# Designing a minibinder for Selenoprotein F

The target is Selenoprotein F from Endopterygota, possibly a single domain of it: MYRKYPKAILEVCTCKFGAYPQIQAFVKSDRPLKFPNLQIKYVRGLDPTVKLLDKTGAVKETLSITKWNTDTVQEFFETHLENEENTDDDEDYLKTNRV

The starting design is a minibinder of 86 residues: HRRARIIRQIRRLIRRVERLRRYAQNAQNHIENTGEYLEQAIEAGDDPDDIVFIAGRLELQKRKKRDYIRKIRETIRRIRELIAML

The predicted pose of the binder on its target:
């Protein structure tokens, strides 16, 4: 069982997308929109890096992801971020009461 | 049964509002970072394609923040409706 975190930051430089085309593909796609608790942070000069944060905003993990493919990045966030299941349940409750 | 179900639903919607407020704050933080990076990219004379990409992502994050705020408003309205049903 992997620990789940309430927030993640993916730090990238647009200047480095040519060197990391799999990371570029993730960032430029609609995939990040699936994760409301993921932020894409743009940092000049930085190689692609993932930070996992706790509820207080403290960084608990820092990972270099320069070698990851696009699907691995998405699967990592699906595995380690608190997911949208609660949001889907809440949407259902809202719609039931609007009829 | 019905009253208890309504109370549980209200509690879940309150947690949804708390979550949406955090998401809206996260979106605001991202807007500030992306805006600062955009200014840096323009000042540095970065590739115009990168500048256009960043500007587009800034607008996307602003839209996401507006969507979270709208969802918060809708959720609060439904909480009020459920309370009135008790």
């Amino acid at each position: 069982m992997y620990r789940k975190y309430p927030k993640a930051i993916l730090e990238v430089c647009t200047c480095k997308f040519g060197a990391y085309p799999q990371i570029q593909a993730f960032v430029k796609s609609d995939r990040p929109l699936k994760f409301p608790n993921l932020q894409i942070k743009y940092v000049r000069g930085l190689d692609p890096t993932v930070k996992l944060l706790d509820k207080t905003g403290a960084v608990k993990e820092t990972l270099s992801i320069t070698k990851w493919n696009t699907d691995t990045v998405q699967e990592f966030f699906e595995t380690h971020l608190e997911n949208e299941e609660n949001t889907d349940d809440d949407e259902d409750y809202l719609k039931t009461n609007r009829v | 049964h019905r009253r208890a179900r309504i109370i549980r639903q209200i509690r879940r919607l309150i947690r949804r509002v708390e979550r949406l407020r955090r998401y809206a704050q996260n979106a605001q933080n991202h807007i500030e970072n992306t805006g600062e990076y955009l200014e840096q990219a323009i000042e540095a004379g970065d590739d115009p394609d990168d500048i256009v990409f960043i500007a587009g992502r800034l607008e996307l994050q602003k839209r996401k923040k507006r969507d979270y705020i709208r969802k918060i408003r809708e959720t609060i309205r439904r909480i009020r409706e459920l309370i009135a049903m008790l």

The site on the target includes a strand from Leu38 to Val43, the loop residue Arg44, and helical surfaces around Thr14, Lys28 and Leu33. An acidic stretch near the target's C-terminus also takes part. The binder meets the site with two helices joined by a loop.

All structures and binding effects here are model predictions, not experimental findings. Each mutant is made from, and compared with, the working design, meaning the best design so far.

## The two helices and the rim of the site

How does A41M+Q61F change binding to the target?

Prediction: It boosts binding greatly, and this mutant becomes the working design. On binder helix 2, Gln61 has no steady partner, whereas Phe61 rests against target Leu33. On helix 1, Ala41 grazes target Arg44, and Met41 grazes Thr14 as well. Binder Asp50 also gains a salt bridge to target Lys28. Covering a hydrophobic leucine with an aromatic ring plausibly helps, but neither mutation is tested alone.

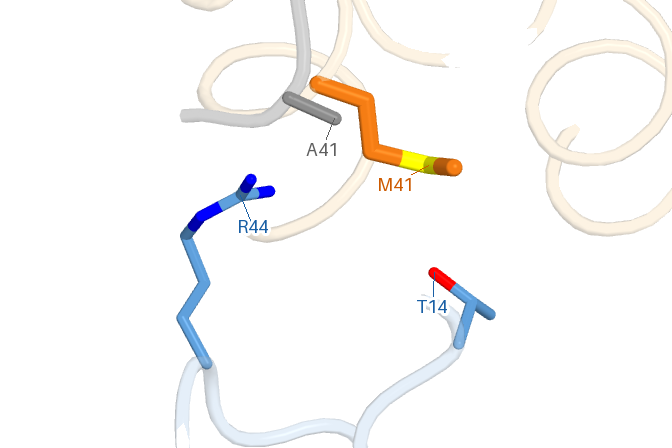
A41M near target Thr14 and Arg44, with the old side chain in gray, the new one in orange and target residues in blue. These views use one predicted model apiece and draw its polar contacts as dashes; the discussion ignores those that don't recur across predictions.

Is Q40R+R57L better than, worse than or the same as the working design?

Prediction: Far worse. Binder Gln40 lies against target Arg44, while Arg40 finds no lasting contact, perhaps because like charges repel. Binder Arg57 hydrogen-bonds to the backbone of target Val27, Lys28 and Ser29. Leu57 has no side-chain donor and instead leans on target Tyr42, and the binder shifts position. Either mutation could be responsible.

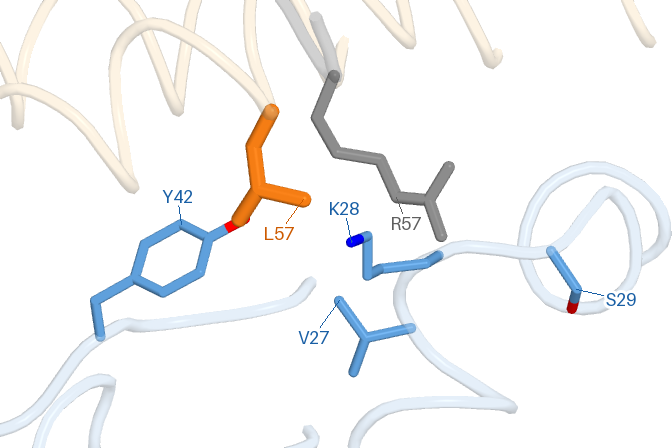
R57L with target Val27, Lys28, Ser29 and Tyr42.

Is N29D likely to hurt the interaction?

Prediction: No, it probably stays about the same, and the mutation is not kept. Asn29 on helix 1 only brushes target Lys7 and Gln39, while Asp29 forms a salt bridge with Lys7. The cost of stripping water from the charges may offset their attraction.

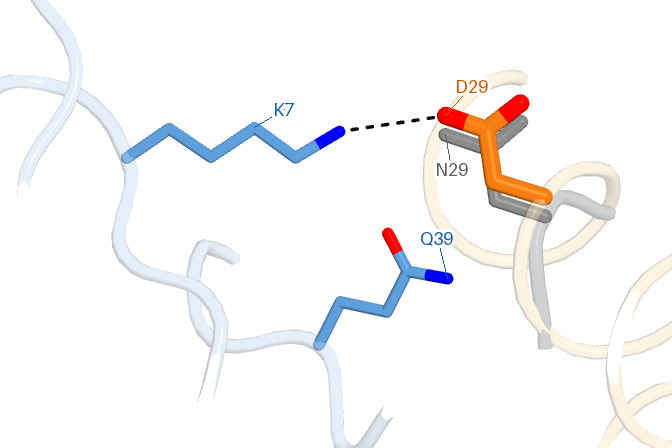
N29D with target Lys7 and Gln39.

Does Q9Y+F53Y make a tighter or a looser binder?

Prediction: Much looser. Binder position 9 contacts target Tyr93 as either glutamine or tyrosine. On helix 2, Phe53 nestles against target Val27, Lys28 and Tyr42, whereas Tyr53 keeps Lys28 and trades the others for Thr14. The added hydroxyl may suit this patch poorly, though the pair does not isolate its effect.

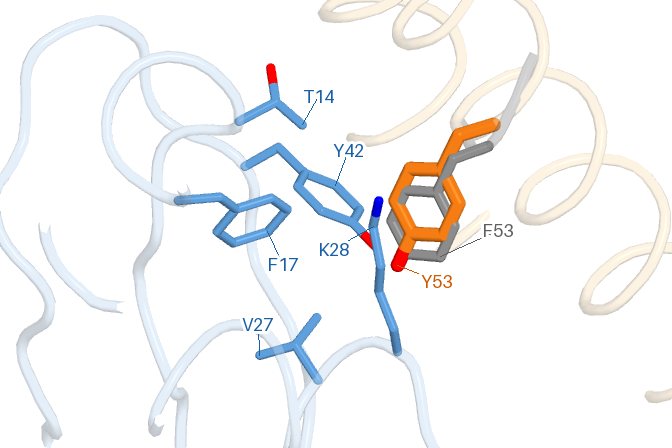
F53Y with target Thr14, Phe17, Val27, Lys28 and Tyr42.

## Along helix 1

How does R19H fare against the target?

Prediction: It fares far worse. Binder Arg19 forms salt bridges with target Glu85 and Asp90 and hydrogen-bonds to the backbone of Glu84. With His19, the binder cannot be placed reliably on the target, so there are no new contacts to explain the drop.

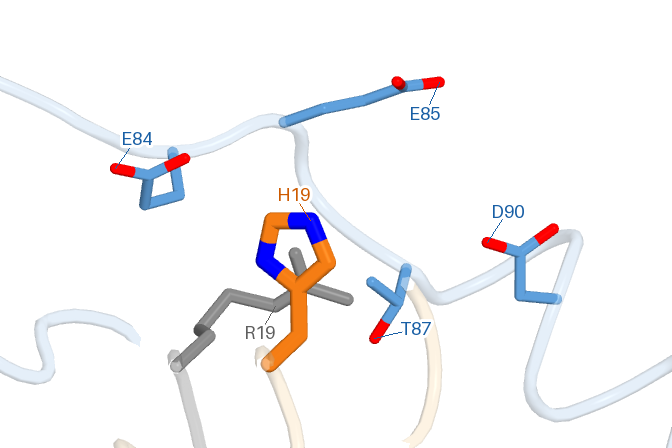
R19H with target Glu84, Glu85, Thr87 and Asp90.

What does Y37V do to binding?

Prediction: It erodes binding severely. Binder Tyr37 hydrogen-bonds to target Thr14, including its backbone, and lies against Thr14, Tyr42, Val43 and Arg44. Val37 reaches only Tyr42. A short, branched side chain apparently cannot replace the broad ring and its hydroxyl.

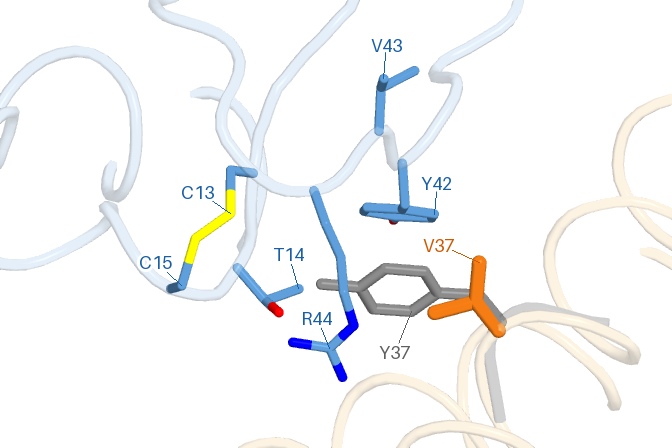
Y37V with target Cys13, Thr14, Cys15, Tyr42, Val43 and Arg44.

For binding the target, is H30W+D50E better, worse or the same?

Prediction: About the same, so the working design stands. Like His30, binder Trp30 hydrogen-bonds to the backbone of target Leu38 and sits against Gln39 and Ile40. On helix 2, Glu50 keeps the salt bridge that Asp50 makes with target Lys28 but loses contact with Thr14. Both replacements preserve the main chemistry, which may explain the even result.

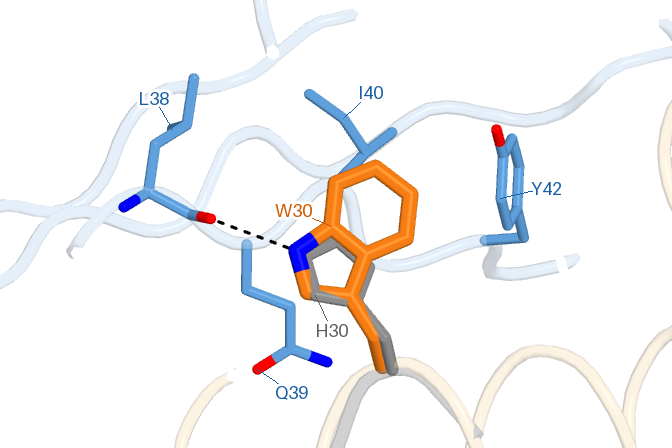
H30W with target Leu38, Gln39, Ile40 and Tyr42.

## The Tyr42 surface and the acidic stretch

Would F53H+L60F harm the interaction?

Prediction: Yes, it likely does great harm. Binder His53 gives up the packing of Phe53 against target Val27, Lys28 and Tyr42, and merely skims Lys28 and Val99. Binder Leu60 contacts target Leu33, but Phe60 meets Lys95 and Thr96 as the binder settles differently. Both mutations disturb hydrophobic contacts on helix 2, and their effects cannot be separated.

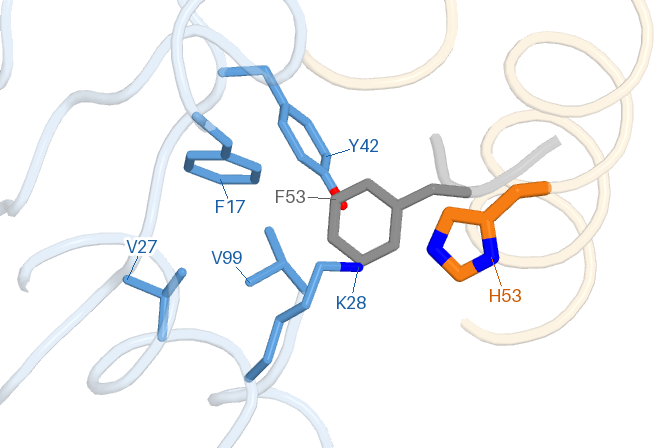
F53H with target Phe17, Val27, Lys28, Tyr42 and Val99.

Relative to the working design, is R19A tighter or looser?

Prediction: Neither; affinity roughly matches, and the mutation is not kept. Binder Ala19 loses the arginine's salt bridges to target Glu85 and Asp90 and hardly reaches Glu84, which binder Tyr23 now contacts. Those bridges therefore seem dispensable, and their loss alone cannot explain the R19H result.

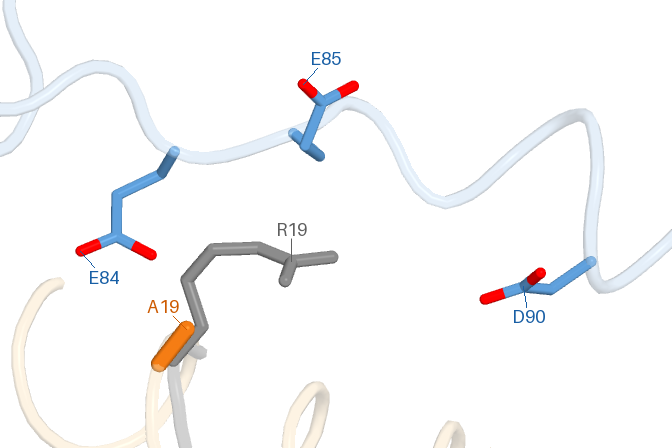
R19A with target Glu84, Glu85 and Asp90.

How does N33W fare compared with the working design?

Prediction: It fares much worse. Asn33 on helix 1 fits against target Lys41 and Tyr42 and hydrogen-bonds to the Tyr42 backbone. Trp33 retains only the Lys41 contact. A small amide can pair with a strand's backbone at close range, where a bulky indole probably fits poorly.

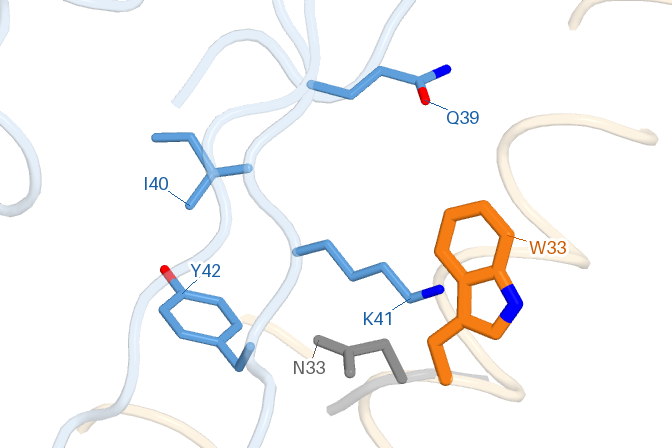
N33W with target Gln39, Ile40, Lys41 and Tyr42.

How does F53L affect binding?

Prediction: It weakens binding sharply. Binder Leu53 still touches target Lys28 but loses the contacts of Phe53 with Val27 and Tyr42. This single mutation suggests that hydrophobicity alone is not enough. A flat, nonpolar ring seems to fit best, in line with the mutants carrying tyrosine or histidine here.

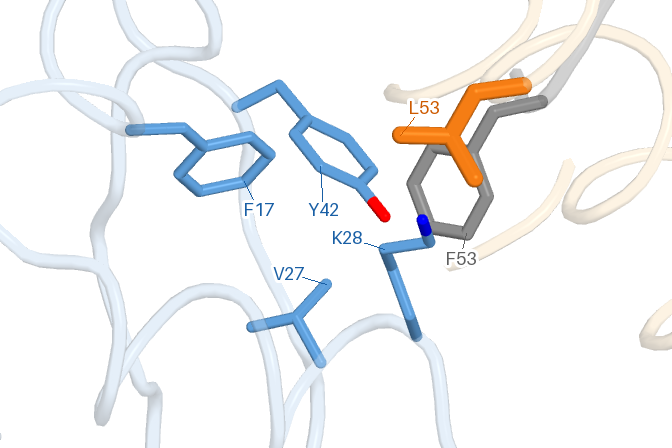
F53L with target Phe17, Val27, Lys28 and Tyr42.

Does R57Q bind better, worse or about the same?

Prediction: Worse. Binder Gln57 loses the arginine's hydrogen bonds to the backbone of target Val27, Lys28 and Ser29, and only grazes Tyr42. Since neither glutamine nor leucine makes these bonds, arginine's reach and donor-rich tip probably both matter.

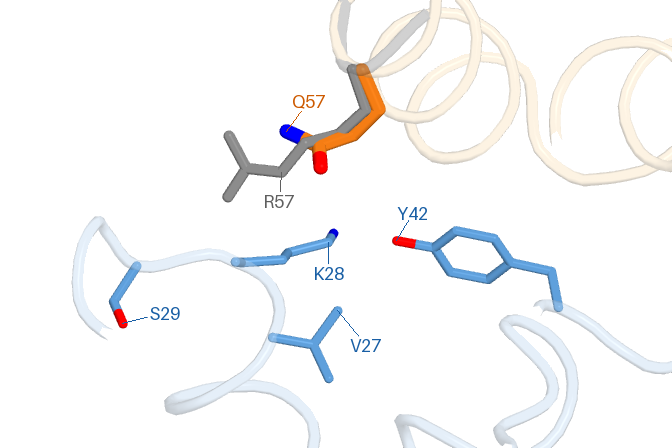
R57Q with target Val27, Lys28, Ser29 and Tyr42.

Is R12K+R16S likely to weaken the interaction?

Prediction: No, it probably changes little, and the working design stands. On helix 1, Arg12 hydrogen-bonds to target Tyr93, while Arg16 forms a salt bridge with target Glu91 and lies against Asp90 and Leu94. Lys12 only brushes target Asp89 and Tyr93, and Ser16 scarcely reaches Asp90. As with R19A, contacts to the acidic stretch appear to add little.

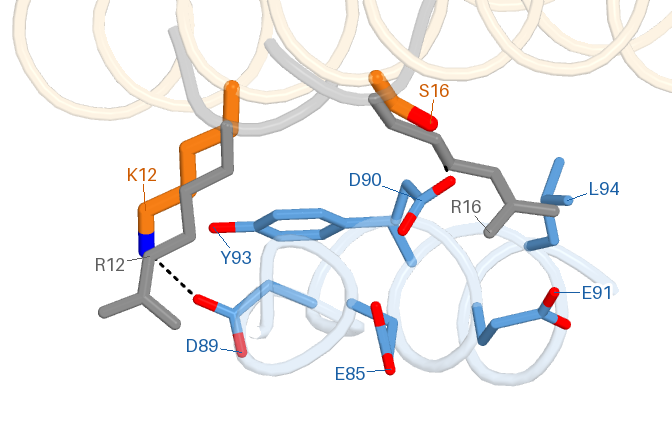
R12K+R16S with target Glu85, Asp89, Asp90, Glu91, Tyr93 and Leu94.

## The strand edge and the Arg44 loop

Is H30Q a tighter or a looser binder than the working design?

Prediction: Tighter, and it becomes the working design. Binder Gln30 keeps the histidine's hydrogen bond to the backbone of target Leu38 and its contact with Gln39. At target Ile40, a backbone hydrogen bond replaces packing, and binder Met41 also settles against target Thr14. Glutamine may fit beside the strand more easily than a rigid ring, though the contacts do not establish the cause.

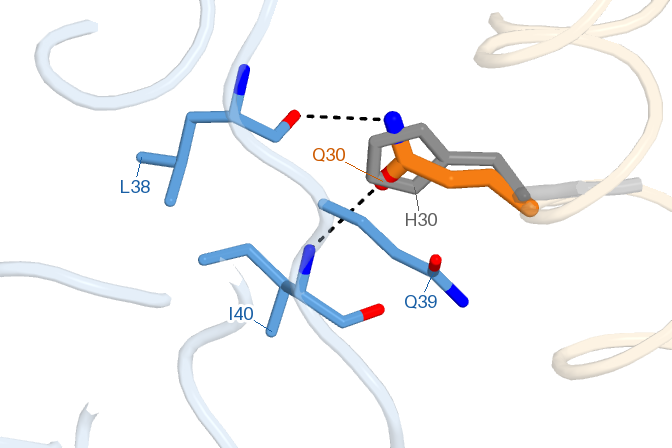
H30Q with target Leu38, Gln39 and Ile40.

How well does Y37L+R78L do against the target?

Prediction: It does far worse. Binder Leu37, like valine before it, touches only target Tyr42 and loses the tyrosine's hydrogen bonds to Thr14. Binder Asn26 and Asn33 also lose backbone bonds to the target strand. On helix 2, Arg78 skims target Leu94, whereas Leu78 rests on Tyr93. Given Y37V, losing the tyrosine is the likelier cause, but R78L is not tested alone.

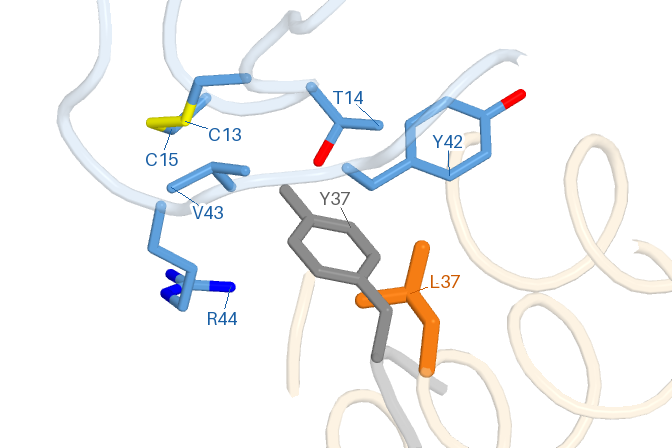
Y37L with target Cys13, Thr14, Cys15, Tyr42, Val43 and Arg44.

What effect does D46N have on binding?

Prediction: It erodes binding. Asp46, in the binder's loop, forms a salt bridge with target Arg44, which Asn46 replaces with a hydrogen bond. Helix 1 also loses some packing against target Tyr42 and Val43. Because the two side chains are similar in size, the negative charge is probably what counts.

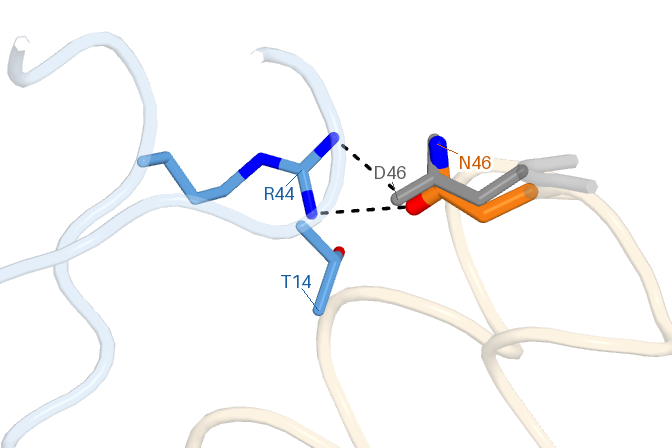
D46N with target Thr14 and Arg44.

Compared with the working design, is Q30I better, worse or the same?

Prediction: About the same, and Gln30 stays. Binder Ile30 keeps the contact with target Gln39 but loses the backbone hydrogen bonds to Leu38 and Ile40, while binder Asn26 gains a bond to target Lys7. The glutamine's hydrogen bonds thus seem nonessential, and may not be why H30Q helps.

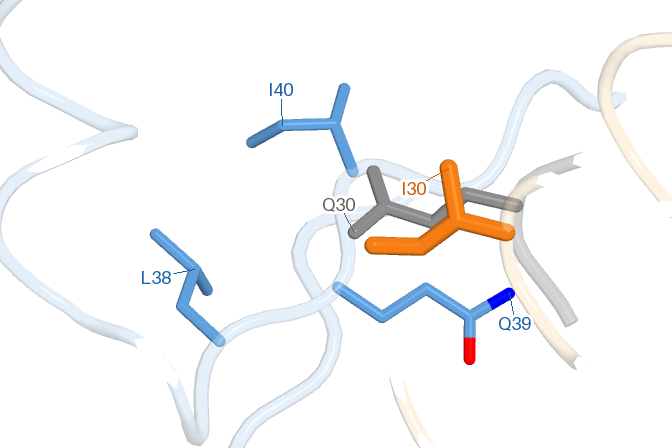
Q30I with target Leu38, Gln39 and Ile40.

## The whole interface

The best design overall carries H30Q+A41M+Q61F and is predicted to bind far better than the start, with a confidently modelled interface.

Its sequence is: HRRARIIRQIRRLIRRVERLRRYAQNAQNQIENTGEYLEQMIEAGDDPDDIVFIAGRLELFKRKKRDYIRKIRETIRRIRELIAML

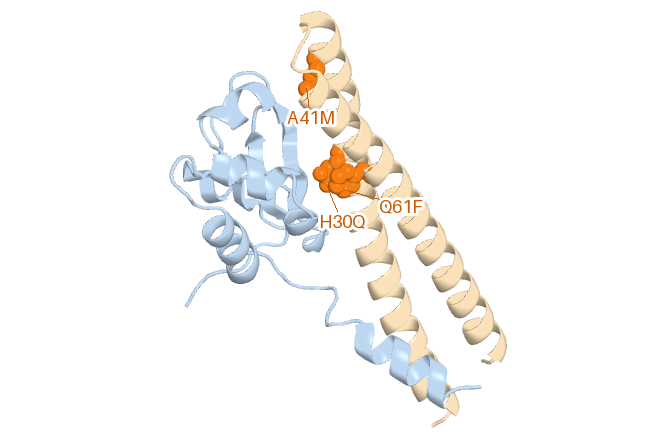
The final complex, with the target in pale blue, the binder in pale orange and the side chains changed by H30Q+A41M+Q61F as orange spheres.

The predictions favor a binder anchored around target Thr14, Lys28, Tyr42 and Arg44. On binder helix 1, that means a tyrosine at 37 for both packing and hydrogen bonding, and a small amide at 33 to meet the target strand. In the binder's loop, they favor a negative charge at 46. On helix 2, they favor phenylalanine's nonpolar ring at 53 and an arginine at 57 that reaches the target backbone.

Binder Met41 and Phe61 are favored as a pair, adding hydrophobic contact with target Thr14 and Leu33. Binder position 30 is more forgiving, with glutamine ahead of histidine and isoleucine about level with glutamine. The binder's arginines at 12, 16 and 19 appear replaceable, although histidine at 19 is strongly disfavored.

The changes to avoid in the binder, according to these predictions, are aliphatic replacements for the rings at 37 and 53, bulk at 33, a shorter side chain at 57 and loss of the charge at 46.